A tyrosine in a loop near the end of the chain is the landmark of this site on 5-hydroxyisourate hydrolase, a surface that also offers leucines, histidines and an arginine. The binder is a 116-residue nanobody. Nothing here is measured in a lab: the structures are predicted, and each effect is judged by computation.

Target sequence: MSGRLTTHVLDLSRGIPATGLTLQLWKLTDGISKLLCEEVTNNDGRLNAPLLEGREMEAGCYELLFMVGDYYRRADAKASADTQREMSFFLEQIPIRFHIESSMQHYHVPLLVAPGGYSTYRGS

Starting binder: QLQLVESGGGLVQAGGSLRLSCTASGSADVMGWFRQGPGKEREFVAYIIVVNGSTYYADSVKGRFTISRDNAKNTLYLQMNSLKSEDTAVYYCAAFRDSYTSGFVWGKGTRVTVSS

In silico complex, binder last:
């Protein structure tokens, strides 16, 4: 069975999954970036399906782009849009560039995020 | 099911030090501490990523608190120095195991009271 690419987003400031966070997967080849998909995290801070699996699982250079500013702004969505000052955050988008060396391995790239910082690691 | 047992809480005078411990019954990918003070919402204190030892601290505790872990004992520590009255809280150990839970698993907490 081929490997898979998955992610998981945790909102560290509150100690909960980051629900409804938009992320994009890009493949980078010879200086060209190609958008492969755009997904939104579910109530567990995960996706309902792997980002890559089966024949789509190919070795190469990839980038996950997490739209954390939009996530934080959505928490303040009850303010009137007409009167809401456009909020900017220190971290608006978080890119994580990584390499898949083997299409037969599982890659899990979680994001642990707070407004002032983030962490990632290769998970299981 | 992953279980977390905290210890080390107690009464300490301002300026003093205290070390909290948390023993986990199984593996975790991230371990950390949260706290809830009187009349306040639970807030993040610190975490450590088990696989590489990377740490992150809330601004309110940077330079005073140190999170660490003993891999052999599967035990998380929080060394708290230069304690202030605003550090009074119930401190909760938290752990996350991506293959097992969708969020943090919480301990029952250990009470820290800082008196002047």
């Amino acid at each position: 069975m081929s490997g898979r690419l998955t992610t998981h987003v945790l909102d560290l400031s509150r100690g909960i999954p980051a629900t409804g966070l938009t992320l994009q997967l890009w493949k980078l080849t010879d200086g060209i970036s190609k958008l492969l998909c755009e997904e939104v995290t579910n109530n567990d801070g995960r996706l309902n399906a792997p980002l890559l699996e089966g024949r789509e699982m190919e070795a190469g250079c990839y980038e996950l782009l997490f739209m954390v500013g939009d996530y934080y702004r959505r928490a303040d969505a009850k303010a009137s849009a007409d009167t809401q000052r456009e909020m900017s955050f220190f971290l608006e988008q978080i890119p994580i560039r990584f390499h898949i060396e083997s299409s037969m391995q599982h890659y899990h790239v979680p994001l642990l995020v707070a407004p002032g910082g983030y962490s990632t690691y290769r998970g299981s | 099911q992953l279980q977390l047992v905290e210890s080390g809480g107690g009464l300490v005078q301002a300026g003093g030090s205290l070390r909290l411990s948390c023993t986990a019954s199984g593996s975790a990918d991230v371990m950390g501490w949260f706290r809830q003070g009187p009349g306040k919402e639970r807030e993040f204190v610190a975490y450590i990523i088990v696989v590489n030892g990377s740490t992150y601290y809330a601004d309110s505790v940077k330079g005073r608190f140190t999170i660490s872990r003993d891999n052999a004992k599967n035990t998380l520590y929080l060394q708290m120095n230069s304690l202030k009255s605003e550090d009074t809280a119930v401190y909760y150990c938290a752990a996350f195991r991506d293959s097992y839970t969708s969020g943090f698993v919480w301990g029952k907490g250990t009470r820290v009271t800082v008196s002047s």

Numbering runs sequentially along each chain and follows no antibody scheme. Each round makes one change to the current lead, initially the starting binder, and only improvements carry forward.

## Round 1: Ile49→Tyr

Binder Ile49 rests against target Tyr121. Would you expect Ile49→Tyr to help the binder engage? No, it is predicted to hinder engagement. The tyrosine leaves Tyr121 for target Leu12, Leu112 and Ser119, hydrogen-bonding to the Leu112 backbone. A compact nonpolar side chain probably fits here better.

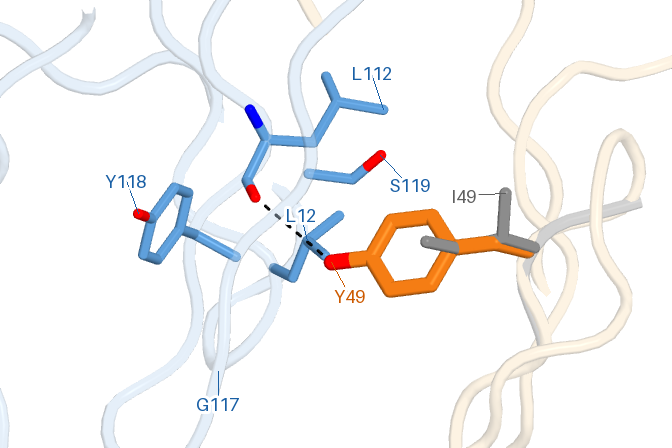
Ile49→Tyr (old side chain gray, new orange) near target Leu12, Leu112 and Ser119 (blue), with the old binder laid onto the new pose. Only one of the repeated predictions is pictured each time, with dashes for its possible hydrogen bonds; the text counts only contacts that most of the models share.

## Round 2: Phe104→His

Binder Phe104 touches target Leu12 and Gly15. If you tried Phe104→His, what would you anticipate? The prediction is a decline in binding. Histidine reaches target Leu10 and hydrogen-bonds to the Gly15 backbone, but gives up Leu12. A polar ring seems a poor substitute beside these leucines.

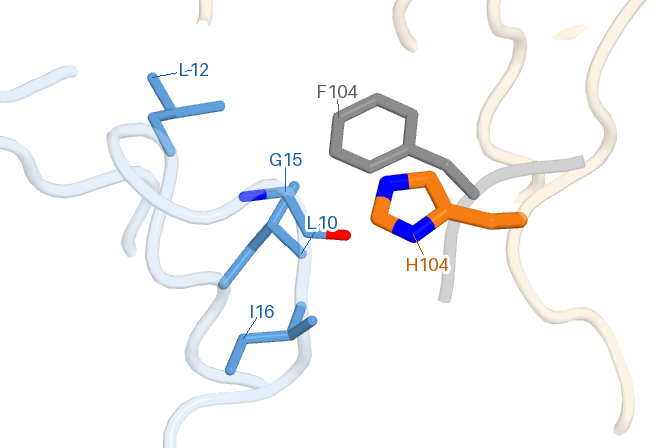
Phe104→His beside target Leu10, Leu12 and Gly15.

## Round 3: Phe96→His

Binder Phe96 lies against target His8 and Leu10. Would Phe96→His be worth keeping? Yes, predicted binding improves, and this becomes the current lead.

Histidine retains only the Leu10 contact. Binder Asp98 loses target His8 and its salt bridge to Arg46, but now touches and hydrogen-bonds to target Tyr121, while binder Tyr56 gains target Ala114. The benefit may come from this rearrangement around the smaller ring.

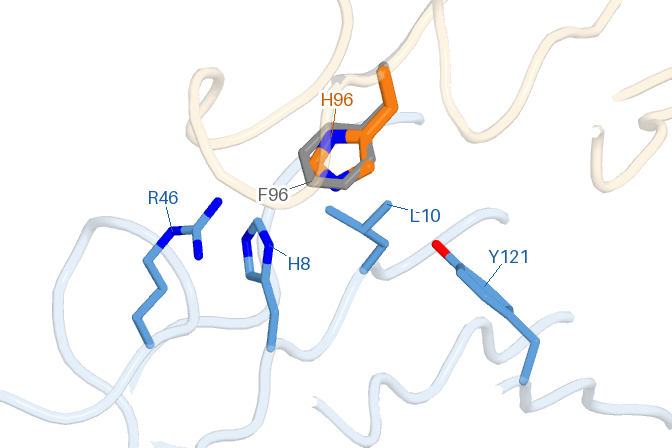
Phe96→His with target His8, Leu10, Arg46 and Tyr121.

## Round 4: Ser102→Lys

Binder Ser102 touches target Asp44 and shares a backbone hydrogen bond with His8. Should Ser102→Lys help engagement? No, modelled engagement seems unaffected, so serine stays. Lysine keeps both contacts and adds a salt bridge to Asp44, whose value may be offset by the cost of taking water from the charges.

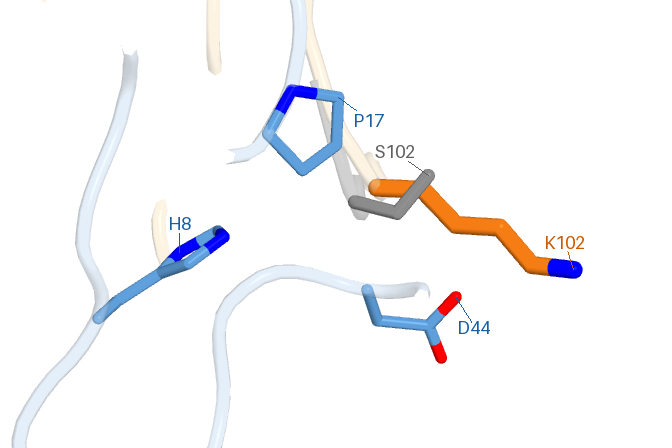
Ser102→Lys near target His8, Pro17 and Asp44.

## Round 5: Ser99→Met

Binder Ser99 only grazes target Arg46 and Ser124. What would you anticipate from Ser99→Met? Computed binding declines. Methionine meets target His106, His108 and Ser124 and makes a backbone hydrogen bond with Arg46. However, binder Asp98 loses its hold on Arg46 and His108, so the new contacts may come at a neighbor's expense.

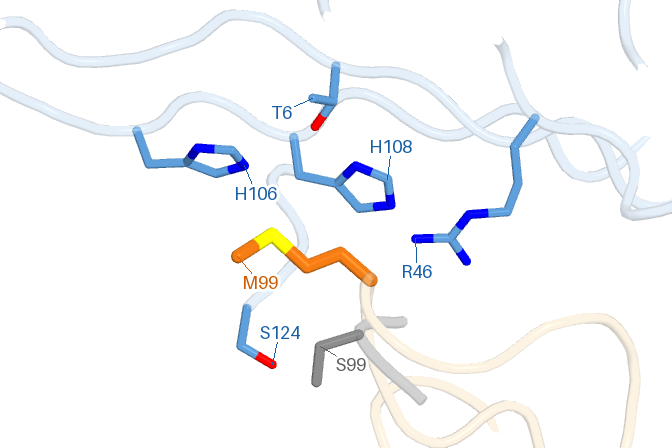
Ser99→Met among target Arg46, His106, His108 and Ser124.

## Round 6: Ile49→Arg

In the current lead, binder Ile49 touches both target Leu112 and Tyr121. Would Ile49→Arg be worth adopting? No, predicted binding falls sharply. Arginine keeps Tyr121 and hydrogen-bonds to the backbone of target Arg122, but loses Leu112, and binder Val51 slips off Tyr121. A long, charged side chain probably disrupts this nonpolar cluster.

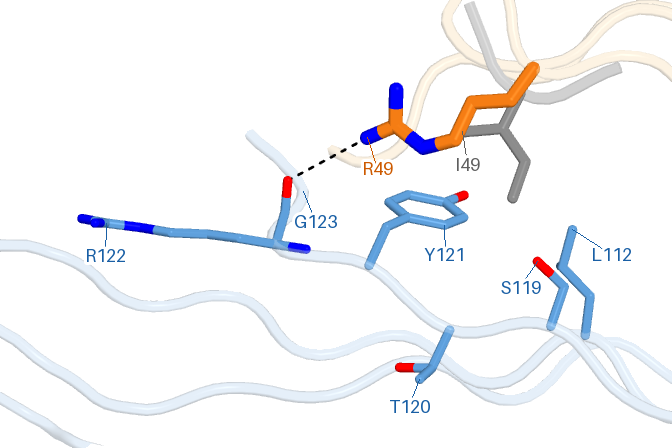
Ile49→Arg with target Leu112, Tyr121 and Arg122.

## Round 7: Asp98→Tyr

Binder Asp98 touches target His108 and Tyr121, hydrogen-bonds to Tyr121 and the Ser124 backbone, and has a backbone hydrogen bond with Arg46. Would you expect Asp98→Tyr to help? No, it is predicted to hinder engagement. The ring lies against target His8, Arg46 and His108, which apparently cannot replace the lost bonds to Tyr121 and Ser124.

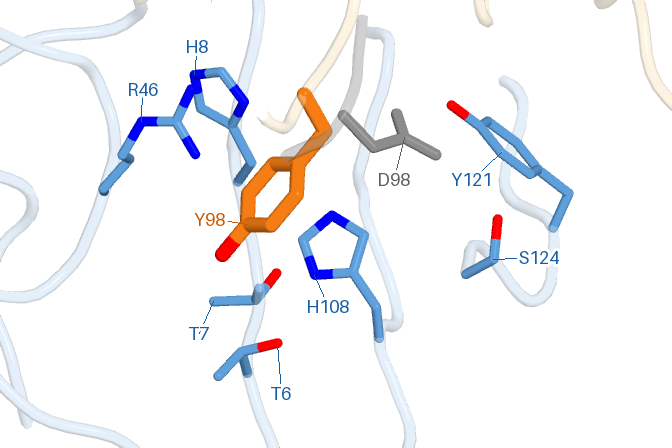
Asp98→Tyr among target His8, Arg46, His108 and Tyr121.

## Round 8: Asp98→Thr

Binder Asp98 thus still links target Arg46 and His108 with Tyr121 and Ser124. What might Asp98→Thr, a closer match in size, do? Modelled binding declines. Threonine keeps the Arg46 bond and hydrogen-bonds to target His8 and His108, but releases Tyr121 and Ser124. Which partners a residue bonds to seems to matter.

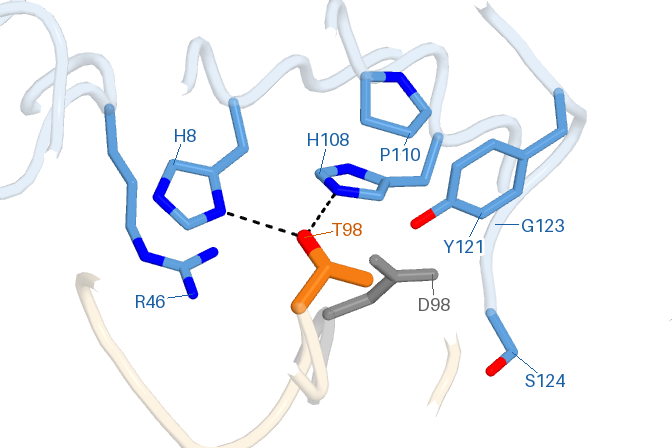
Asp98→Thr with target His8, His108, Tyr121 and Ser124.

## Round 9: Asp29→Trp

Binder Asp29 makes only glancing contact with target Tyr121 and Ser124. Would Asp29→Trp earn a place? No, predicted binding drops steeply. Tryptophan settles against target His108, Tyr121 and Gly123, while binder Val51, Tyr56 and Asp98 lose contacts with target Tyr121, Ala114 and Arg46, respectively. Its bulk may push the surrounding interface out of place.

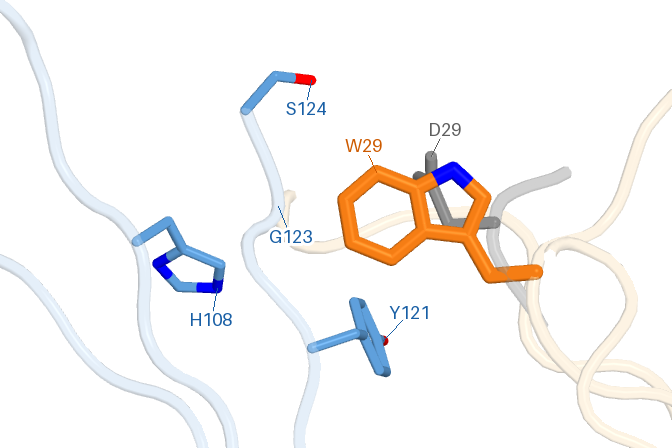
Asp29→Trp beside target His108, Tyr121, Gly123 and Ser124.

## Round 10: Asp98→His

Binder Asp98 hydrogen-bonds to target Tyr121 and the Ser124 backbone. Could Asp98→His help the binder engage? No, computed engagement is far poorer. Histidine keeps the backbone bond with target Arg46 and touches His108, Gly123 and Ser124, but lacks aspartate's other hydrogen bonds. The target's terminal loop appears to prefer a small carboxylate.

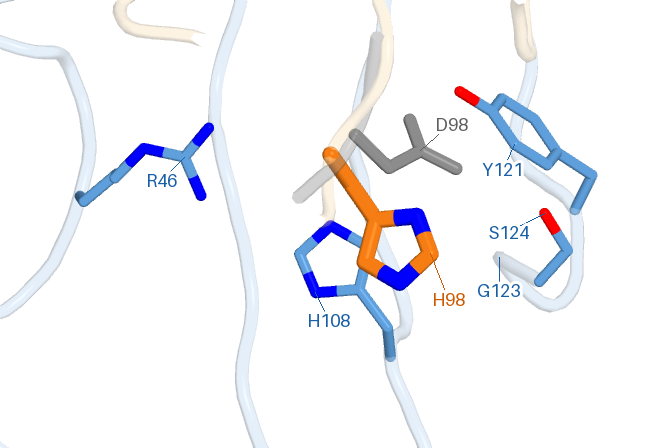
Asp98→His near target His108, Tyr121, Gly123 and Ser124.

## Round 11: Thr101→Asp

Binder Thr101 shares a backbone hydrogen bond with target Arg46. What outcome would you anticipate for Thr101→Asp? Predicted binding improves, and the change joins the current lead. The same bond remains and binder Tyr56 loses target Ala114, so the contacts do not explain the gain. Longer-range attraction to the positive Arg46 is one possibility.

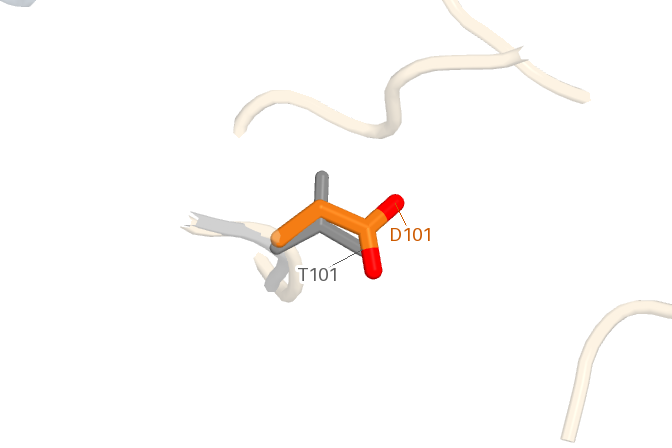
Thr101→Asp, with no target residue close enough to be drawn.

## Round 12: Phe104→Trp

Binder Phe104 now spans target Leu10, Leu12 and Gly15. Would Phe104→Trp be worth keeping? No, modelled binding declines. Tryptophan holds Leu10 and Gly15 but misses Leu12, and binder Trp106 parts from target Gly15. The larger ring probably cannot sit as phenylalanine does.

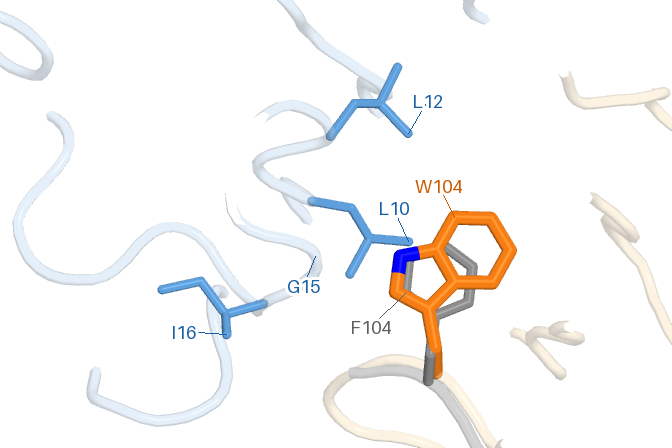
Phe104→Trp beside target Leu10, Leu12 and Gly15.

## Round 13: Gly103→Glu

Binder Gly103 just brushes target Leu10 and Pro17. Would you expect Gly103→Glu to aid engagement? No, the prediction is that it hinders it. Glutamate leans on Pro17, and binder His96 meets target His8. These gains leave the decline unexplained, though the binder's loop may need glycine's flexibility.

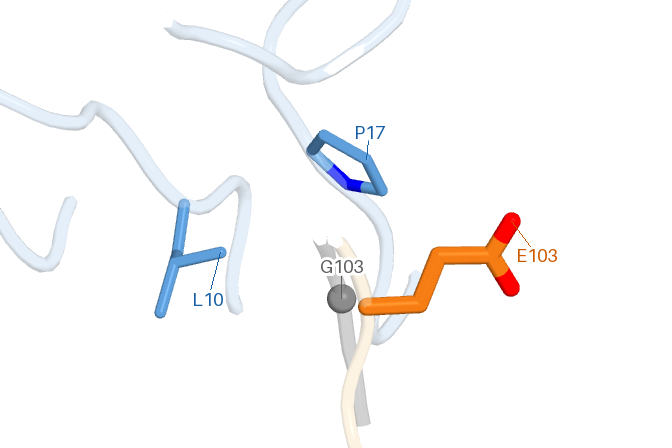
Gly103→Glu near target Leu10 and Pro17.

## Round 14: Tyr47→Leu

Binder Tyr47 contacts target Leu12, Leu112 and Ser119, hydrogen-bonding to the serine. If you tried Tyr47→Leu, what would follow? Computed binding improves, making this the current lead.

Leucine gives up Ser119 but keeps both target leucines, and binder Tyr56 now reaches target Leu12. A smaller nonpolar side chain may let this patch close more snugly, outweighing the lost hydrogen bond.

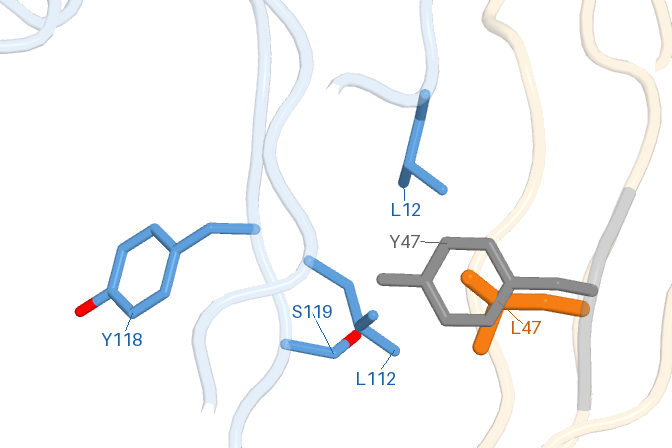
Tyr47→Leu with target Leu12, Leu112 and Ser119.

## Round 15: Asp101→Gln

Binder Asp101 meets target Arg46 through a backbone hydrogen bond. Is Asp101→Gln worth adopting? No, predicted binding declines. The bond survives, although binder Phe104 loses target Leu12. With neutral threonine and glutamine both trailing aspartate, negative charge is plausibly what helps here.

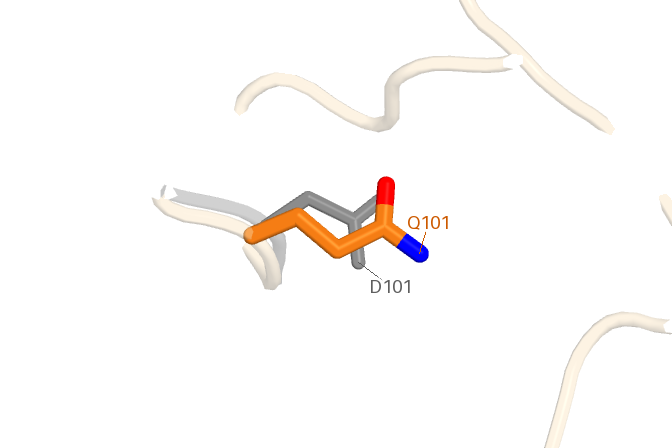
Asp101→Gln, with no target residue near enough to appear.

## Round 16: Gly103→Tyr

Binder Gly103 scarcely reaches target Leu10 and Pro17. Should Gly103→Tyr help the binder engage? No, modelled engagement suffers. Tyrosine rests on target Ile16 and Pro17, and binder His96 gains a hydrogen bond to target His8. Added contact again fails to pay, suggesting that glycine's small size or backbone freedom matters more.

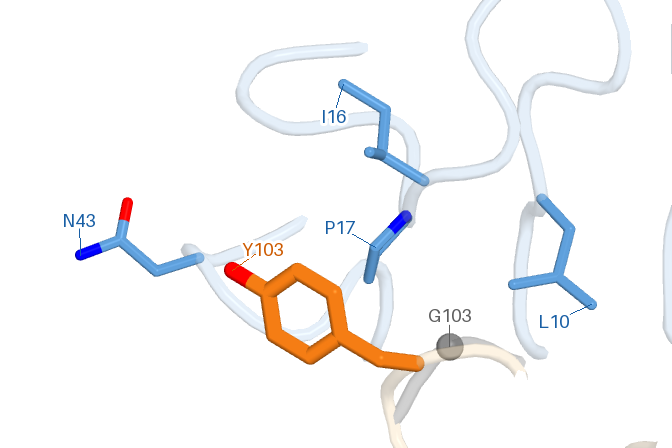
Gly103→Tyr near target Leu10, Ile16 and Pro17.

## Round 17: Phe104→Ser

The ring of binder Phe104 covers target Leu10, Leu12 and Gly15. What would you anticipate from Phe104→Ser? A large decline in binding is predicted. The variant cannot be placed reliably on the target, so its contacts are unknown. Tiny, polar serine presumably removes a hydrophobic anchor.

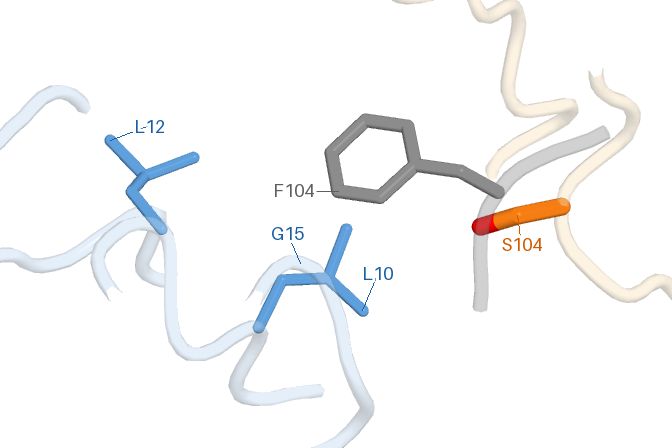
Phe104→Ser, with the variant laid onto the earlier design's pose beside target Leu10, Leu12 and Gly15.

## Round 18: Phe104→Leu

Binder Phe104 remains against target Leu10, Leu12 and Gly15. Would Phe104→Leu be a change to keep? No, computed binding is much weaker. Leucine touches only Gly15, although binder Phe34 picks up target Leu12 and binder His96 hydrogen-bonds to target His8. Hydrophobicity seems insufficient without the reach and flat shape of the phenyl ring.

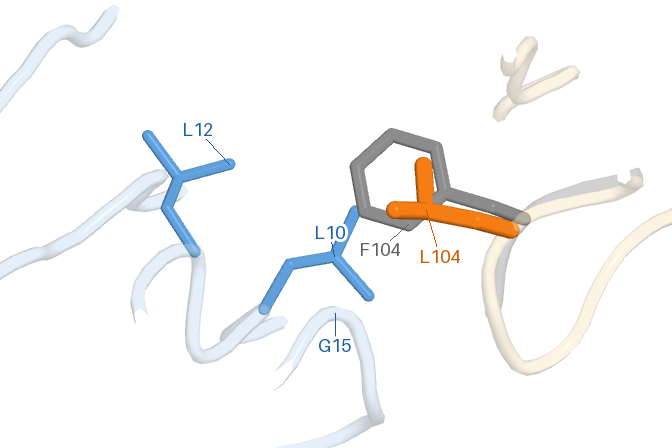
Phe104→Leu with target Leu10, Leu12 and Gly15.

## Round 19: Ile49→Lys

Binder Ile49 bridges target Leu112 and Tyr121. Would you expect Ile49→Lys to help? No, it is predicted to hinder engagement. Lysine keeps Tyr121 and hydrogen-bonds to target Ser119, but loses Leu112. Like tyrosine and arginine, it fails to touch Leu112 and Tyr121 together, which may be isoleucine's advantage.

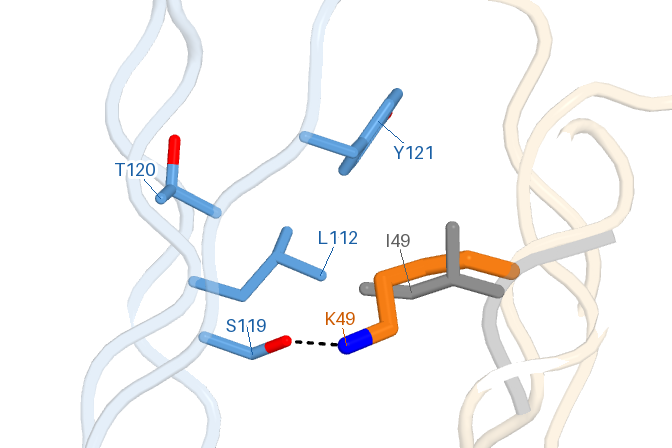
Ile49→Lys near target Leu112, Ser119 and Tyr121.

## What this target wants

The best design carries Tyr47→Leu + Phe96→His + Thr101→Asp. It is predicted to bind far better than the starting binder, and its interface is modelled with confidence.

Final binder: QLQLVESGGGLVQAGGSLRLSCTASGSADVMGWFRQGPGKEREFVALIIVVNGSTYYADSVKGRFTISRDNAKNTLYLQMNSLKSEDTAVYYCAAHRDSYDSGFVWGKGTRVTVSS

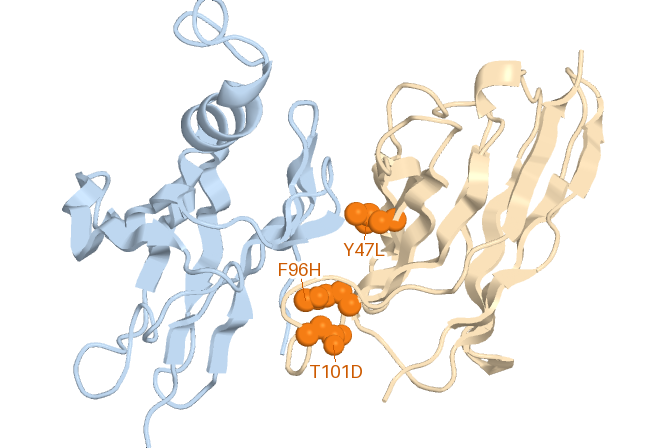
The whole final complex, with the target pale blue, the binder pale orange and the side chains that differ from the start as orange spheres.

The predictions favor closely fitted nonpolar side chains over the target's leucines and Tyr121. Binder position 104 does best with phenylalanine, which spans target Leu10, Leu12 and Gly15. Position 47 prefers leucine to tyrosine against target Leu12 and Leu112. Position 49 favors isoleucine, which joins binder Val30 in touching target Leu112 and Tyr121.

On the polar side, they favor aspartate at binder position 98, hydrogen-bonded to target Tyr121 and the Ser124 backbone. They also favor histidine over phenylalanine at 96, beside target Leu10, and aspartate at 101, which shares a backbone bond with target Arg46. Glycine is best left at 103.

The predictions argue against positive charge or an aromatic ring at binder position 49, bulky replacements at 29 and 99, and any of the substitutes tried at 98 and 104. A new hydrogen bond, salt bridge or contact is not enough reason to keep a change, especially when it costs the binder its existing hold on target Leu12, Leu112 or Tyr121.